# Fitting a minibinder to a Streptomyces oxidoreductase

Let's begin with the surface our binder covers: the edge of a beta strand, the helices on either side, and some nearby loops. It belongs to an NAD(P)-dependent oxidoreductase from Streptomyces.

Here is the target: MATVGAAVRALGPAGPRVIHMGGGAGLLNDGGVRFFDAPGFPEEFKPYAIGQIQALDAYLALDEGVTWTYLSPPPVHFAPGERTGRYRTGLDRPVAGADGQARISYEDYAAALVDEIETPRHLNRRFTVG

And here is our starting minibinder, 63 residues long: PILVIIDFYDEELIREILEELIRRRLNVRIILYDSRSDEAIEIVLEPDGPINVRYLDWRRRRR

Predicted starting complex, target first:
């Protein structure tokens, strides 16, 4: 939480637009429960996921002149793959494909992140891709 | 100026993001942040300039 504010201050008064590569554990499953809180979330990843969720909470609490976007990957199927340039977007829930699973390659996630930089569509909010 | 914050566990993901930013010739500042160690690296990308890397240690500044 304090780390986000410190990072913005360290970069100076230029009033940055912040794009944050975030985590997927805070996305909601079909029951409206965070994947972090659902049965079966791997215990070894909880400390890391907590930091990512706390960072998102810090952005959501901002009411100042910082413009931010937080991009959550899918909580499970996020791995190296193919750069297709194709992906779907969602807000608070993973975007499931034909097999019922949300997935994206690292390459397409990177493309989605940079697409958002070039053409802002999610100012001051979290979105997800799949 | 655009600030990109990457809260990383995976060097391969970081590489893909950096490659995409470079491919698109973006002028950005990137903070590679490790929440476990509270350490960070600043990378400054300019389309036709050198890549500038700076180690950030804001743990000491919190005191």
């Amino acid at each position: 939480m304090a780390t986000v504010g410190a990072a913005v201050r360290a970069l100076g008064p230029a009033g940055p637009r912040v794009i944050h590569m975030g985590g997927g554990a805070g996305l909601l499953n079909d029951g409206g429960v965070r994947f972090f809180d659902a049965p079966g979330f791997p215990e070894e990843f909880k400390p890391y996921a907590i930091g990512q969720i706390q960072a998102l909470d810090a952005y959501l609490a901002l009411d100042e002149g910082v413009t931010w976007t937080y991009l959550s990957p899918p909580p499970v199927h996020f791995a190296p793959g193919e750069r297709t340039g194709r992906y779907r977007t969602g807000l608070d829930r993973p975007v499931a494909g034909a097999d019922g699973q949300a997935r994206i390659s690292y390459e397409d996630y990177a493309a989605a992140l940079v697409d958002e930089i070039e053409t802002p569509r999610h100012l001051n909010r979290r979105f997800t891709v799949g | 100026p655009i600030l990109v914050i990457i809260d990383f566990y995976d060097e391969e993901l970081i590489r893909e993001i950096l490659e995409e930013l470079i491919r698109r010739r973006l002028n950005v500042r990137i903070i590679l942040y490790d929440s476990r160690s509270d350490e960070a690296i600043e990378i400054v990308l300019e389309p036709d300039g050198p890549i500038n890397v700076r180690y950030l240690d804001w743990r000491r500044r919190r005191r």

The binder lays its first strand along target R17 to M21, and its helix against target Y106 to E118. Structures and outcomes alike are computed rather than measured, reflecting a model's assessment of the interface. Each round makes substitutions in the best binder so far, which we call the parent sequence.

## Round 1: I5L+D7S

Binder I5 touches target V18 and H20 and makes backbone hydrogen bonds with I19 and M21. Binder D7 only grazes the surface.

The pair is computed to be favorable, and we keep both. L5 preserves the backbone pairing, while S7 remains in light contact. Losing a charge near the interface may help, but the contacts offer no clear explanation.

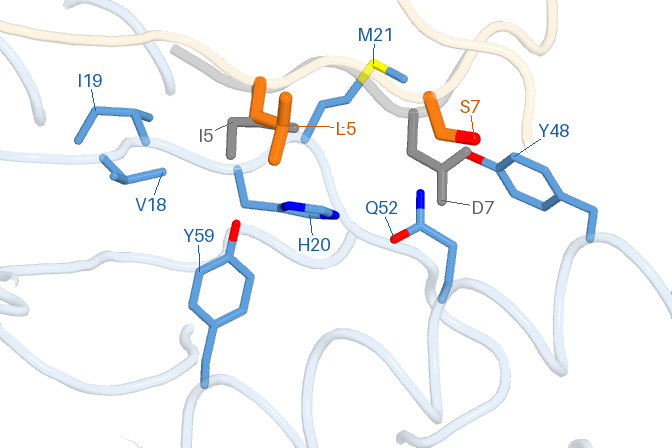
I5L+D7S near target V18 to M21, Y48 and Q52, with old side chains gray, new ones orange and target residues blue. In every panel, a dashed line is a polar contact in that particular model; the discussion ignores those that don't recur across predictions.

## Round 2: Y9L+W58F+R61A

Binder Y9 rests against target Y48, while binder W58 and R61 have no lasting contact.

Together, these substitutions are predicted to stabilize the complex and join the parent sequence. None of the new side chains holds the target steadily, but binder F8 now reaches target M21 and Y48. The benefit may therefore be indirect, and we cannot assign it to one substitution.

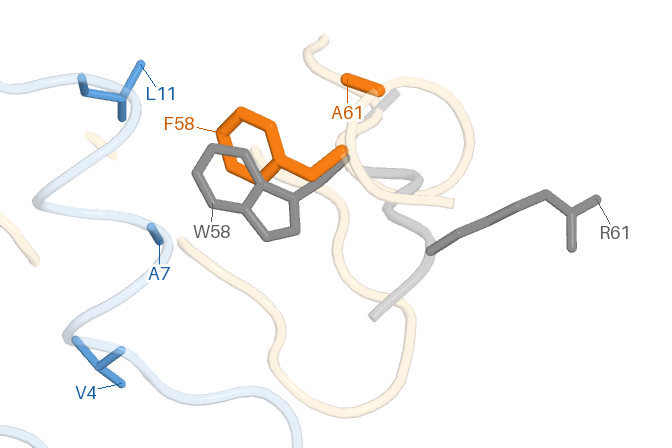
W58F and R61A, with target V4, A7 and L11.

## Round 3: E16K+R23H+I31R

Binder E16 touches target Y106 and the similarly charged E107. Binder R23 sits near another positive charge, target R83, and binder I31 makes no steady contact.

This combination is computed to be unfavorable, so we drop it. Yet K16 forms a salt bridge with target E107, and H23 removes a like-charge pairing. Perhaps losing contact with target Y106, or putting arginine at a hydrophobic strand position, costs more.

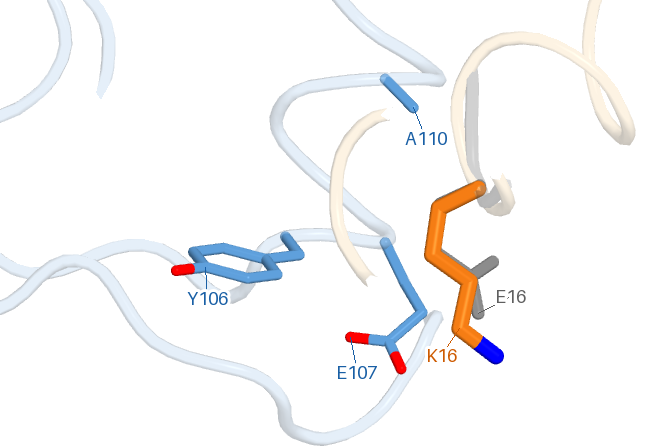
E16K beside target Y106, E107 and A110.

## Round 4: F8T

The ring of binder F8 lies among target M21, Y48 and F78.

Threonine is predicted to destabilize the complex, and F8 stays. T8 still touches target M21 and Y48 but misses F78, suggesting that a small polar side chain covers this hydrophobic patch poorly.

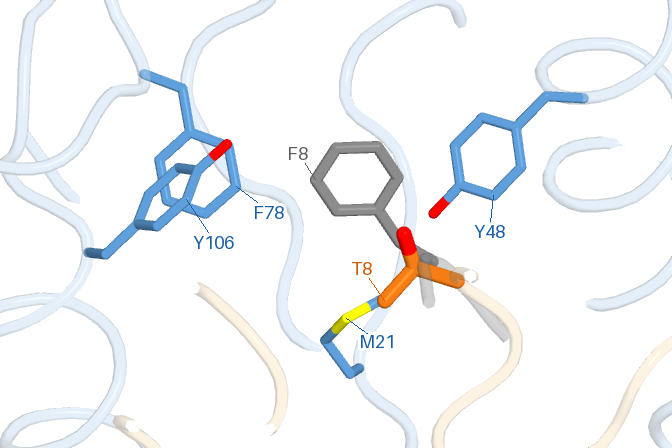
F8T among target M21, Y48, F78 and Y106.

## Round 5: E16A

We return to binder E16, against target Y106 and E107.

Predicted binding is essentially unchanged, and the parent sequence stands. Alanine retains both contacts without the negative charge, so the apparent repulsion probably matters little.

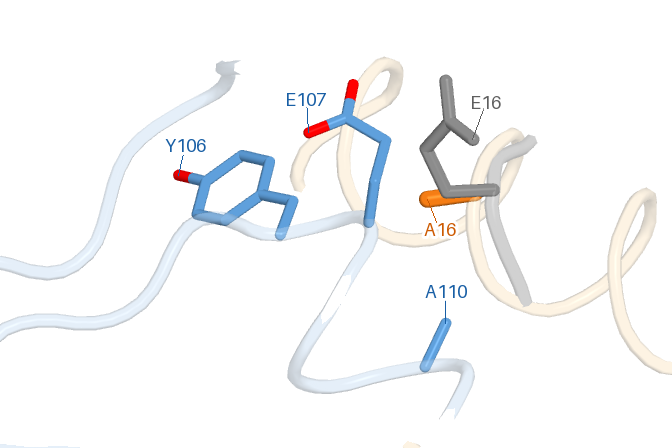
E16A with target Y106, E107 and A110.

## Round 6: L13N

Binder L13 reaches from the helix to target M21, F78 and Y106.

Asparagine is computed to be unfavorable, so we keep leucine. Notice that N13 touches the same residues. The likely difference is chemistry: burying an amide among hydrophobic groups sacrifices its hydrogen bonds to water.

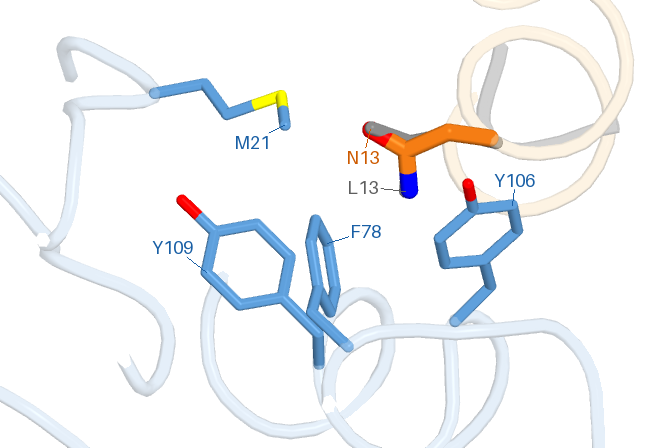
L13N facing target M21, F78, Y106 and Y109.

## Round 7: L13G

Now we remove that leucine side chain from among target M21, F78 and Y106.

The substitution is predicted to destabilize the complex and is set aside. G13 merely brushes target Y106, although binder L9 picks up target M21 and F78. Lost packing is a plausible cause, and glycine may also loosen the helix.

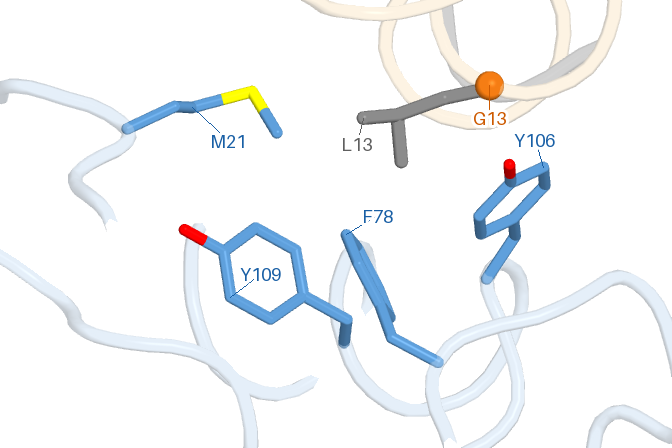
L13G with target M21, F78, Y106 and Y109.

## Round 8: R62I

Near the binder's C terminus, R62 has no persistent partner on the target.

Isoleucine is computed to be favorable and enters the parent sequence. I62 settles against target A7 and L11, apparently anchoring the tail on a nonpolar helix face. Binder P1 also gains a backbone hydrogen bond with target R17.

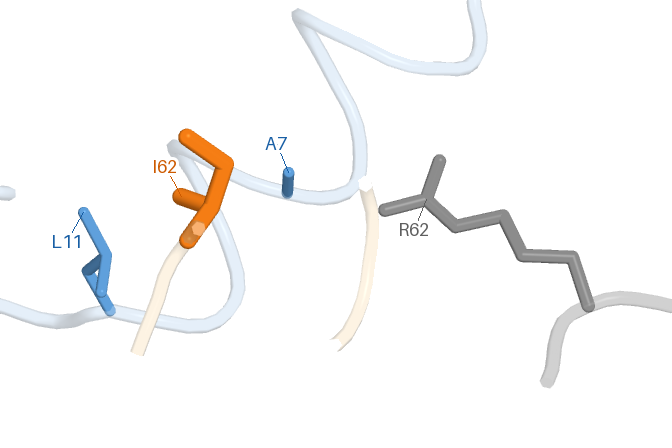
R62I by target A7 and L11, with the old binder laid onto the new pose.

## Round 9: I2M+E16H+R23Y

Binder I2 contacts target R17 and I117, binder E16 meets target Y106 and E107, and binder R23 lies near target R83.

The predicted effect is destabilizing, and we keep none of them. M2 adds target V18 and I19, but H16 loses target Y106 and Y23 finds no steady partner. Round 3 also lost that Y106 contact, although neither round isolates its effect.

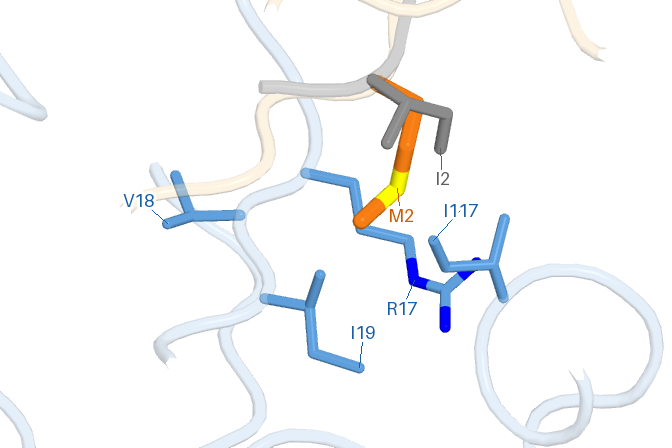
I2M beside target R17, V18, I19 and I117.

## Round 10: L26Y

Binder L26, in the loop after the helix, leans on target E118.

Tyrosine is computed to be strongly unfavorable and is discarded. Y26 reaches target V114, I117 and E118, but binder R24 stops packing against target E118, and binder I62 loses target L11. The bulky ring may disturb how the rest of the binder sits.

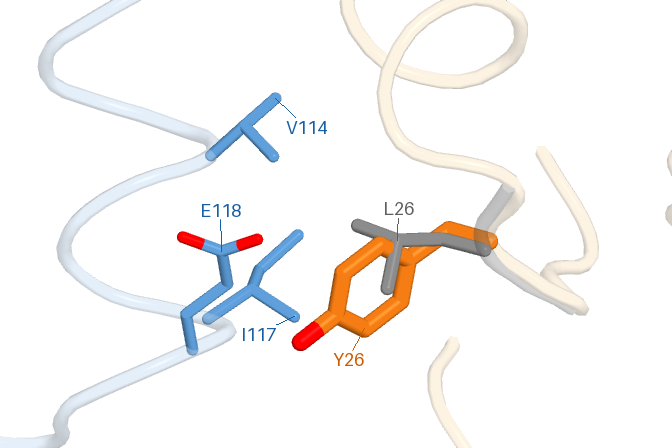
L26Y against target V114, I117 and E118.

## Round 11: L26I

The same binder leucine, next to target E118, now becomes isoleucine.

The computed effect is about neutral, so L26 remains. I26 reaches target V114, I117 and E118, as tyrosine did, without the losses elsewhere. This suggests that side-chain size matters more here than extra contacts.

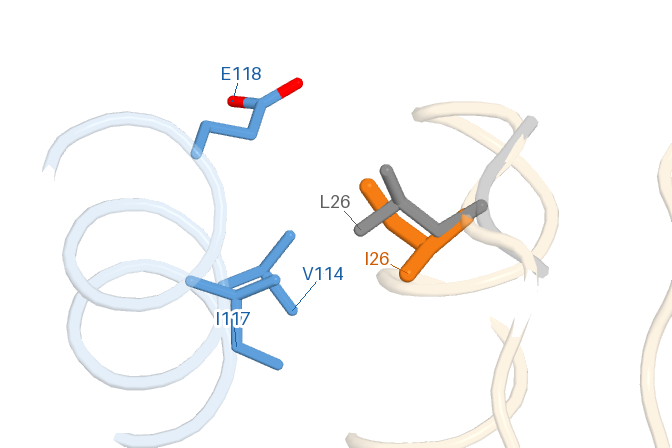
L26I against target V114, I117 and E118.

## Round 12: I2Q+V4Y

Binder I2 lies against target R17 and I117, while binder V4 skims target I19, L113 and I117.

This pair is predicted to destabilize the complex greatly, and we leave it behind. Q2 hardly reaches the target, and Y4 takes over its former partners. The pose shifts, with binder L5 now pairing with target R17, as though the strand has slipped out of register.

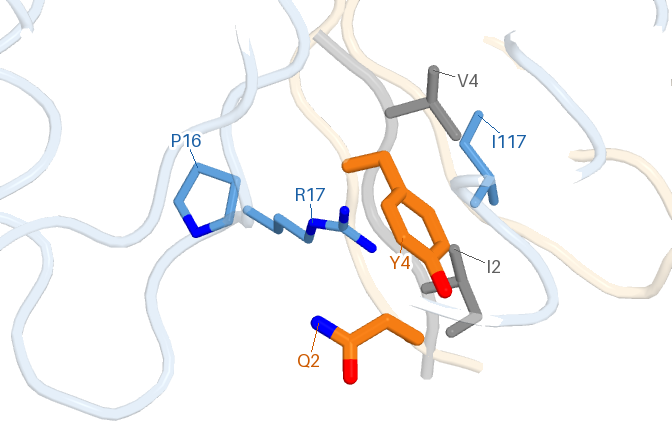
I2Q+V4Y near target P16, R17 and I117, with the old binder laid onto the new pose.

## Round 13: V4I+L5I+L26I

Binder V4 makes only glancing contact. Binder L5 touches target V18 and pairs with I19 and M21, and binder L26 meets target E118.

The computed result is unfavorable, so the parent sequence holds. I4 engages target L113, I5 adds target H20, and I26 meets target V114 and I117. However, binder F8 loses target M21 and Y106. Since L26I alone is about neutral, the strand substitutions may be displacing that ring.

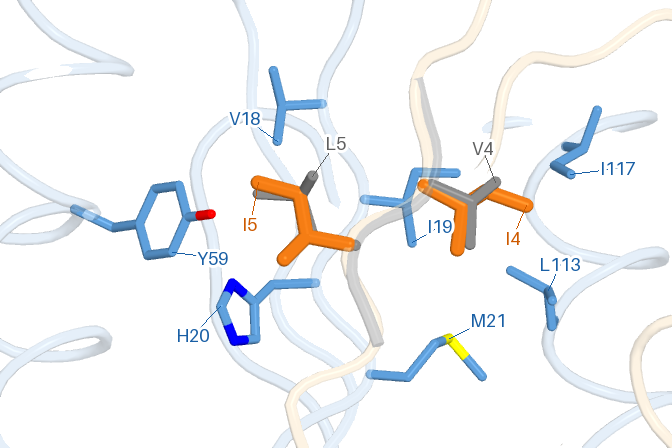
V4I and L5I, with target V18 to M21, L113 and I117.

## Round 14: F8D+L13P+L21F

Binder F8 and L13 share target M21, F78 and Y106, with F8 also touching target Y48. Binder L21 contacts target V114.

A large destabilization is predicted, and we reject the set. D8 trades the ring's packing for a backbone hydrogen bond to target Q52, P13 loses target M21, and F21 adds target L113. Uncovering the hydrophobic patch probably hurts, and proline may distort the helix.

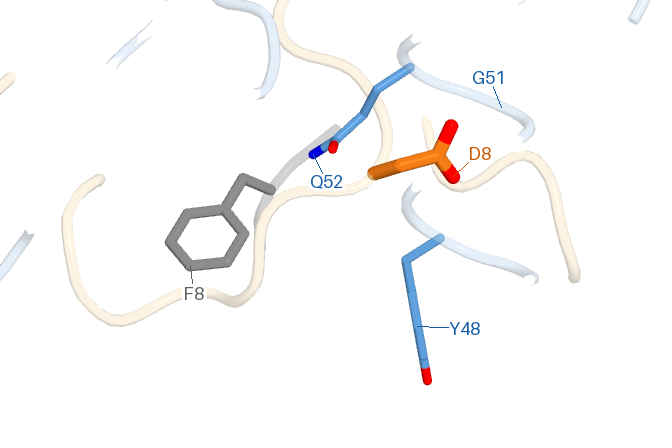
F8D near target Y48, G51 and Q52, with the old binder laid onto the new pose.

## Round 15: I62Q

Back in the tail, binder I62 sits on target A7 and L11.

Glutamine is computed to be unfavorable, and isoleucine stays. Like the original arginine, Q62 makes no lasting contact, supporting the idea that this spot prefers a nonpolar side chain.

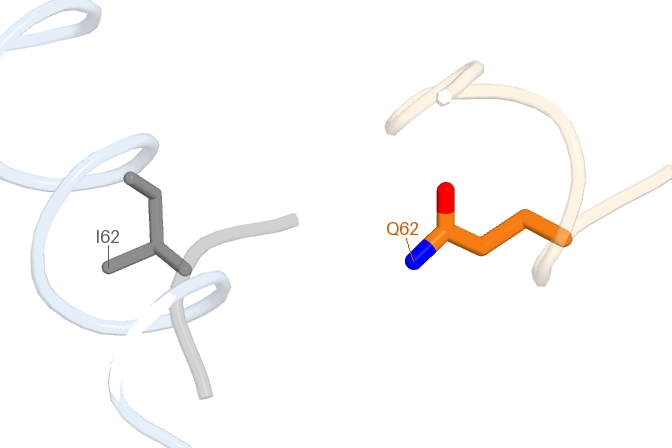
I62Q, with the old binder laid onto the new pose and no target residue close enough to draw.

## Round 16: L3E+Y33S

Binder L3 touches target P16 and makes backbone hydrogen bonds with R17 and I19. Binder Y33 rests on target V4.

These substitutions are predicted to destabilize the complex and are not kept. E3 only brushes target P16 and R17, and S33 has no steady contact. The pose shifts, pairing binder L5 and S7 with target R17 and I19. Either original side chain may help hold the strand in register.

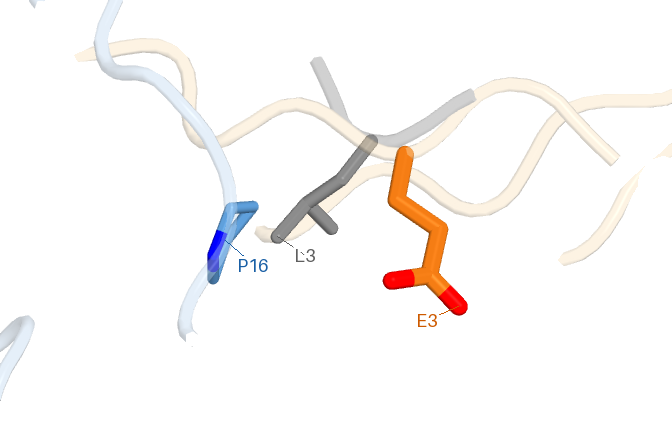
L3E near target P16, with the old binder laid onto the new pose.

## What this target wants from a binder

Our best design carries I5L+D7S+Y9L+W58F+R61A+R62I, from rounds 1, 2 and 8. It is computed to be far more favorable than the start, with a confidently predicted interface.

Here is its sequence: PILVLISFLDEELIREILEELIRRRLNVRIILYDSRSDEAIEIVLEPDGPINVRYLDFRRAIR

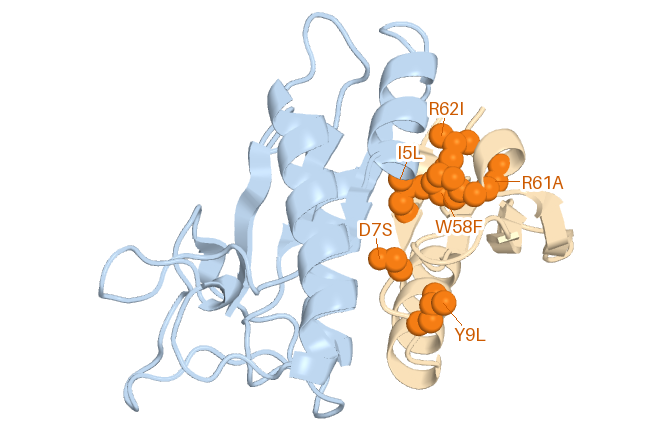
The whole final complex, with the target pale blue, the binder pale orange and side chains that differ from the start as orange spheres.

The predictions favor a binder strand paired with target R17, I19 and M21, carrying aliphatic side chains at positions 2 to 5. They favor an aromatic ring at binder position 8 and leucine at 13, together covering target M21, F78 and Y106. In the tail, they prefer a nonpolar residue at 62 for target A7 and L11.

Along the helix, the modelled interface retains hydrophobic binder I17 and L21, plus salt bridges from binder E20 to target R83 and from binder R24 to target D115 and E118, though no round tests these individually. Binder position 16 tolerates alanine, and 26 accepts leucine or isoleucine.

The predictions argue against polar replacements at binder positions 8, 13 and 62, glycine at 13, tyrosine at 26, and combinations that shift the strand's register.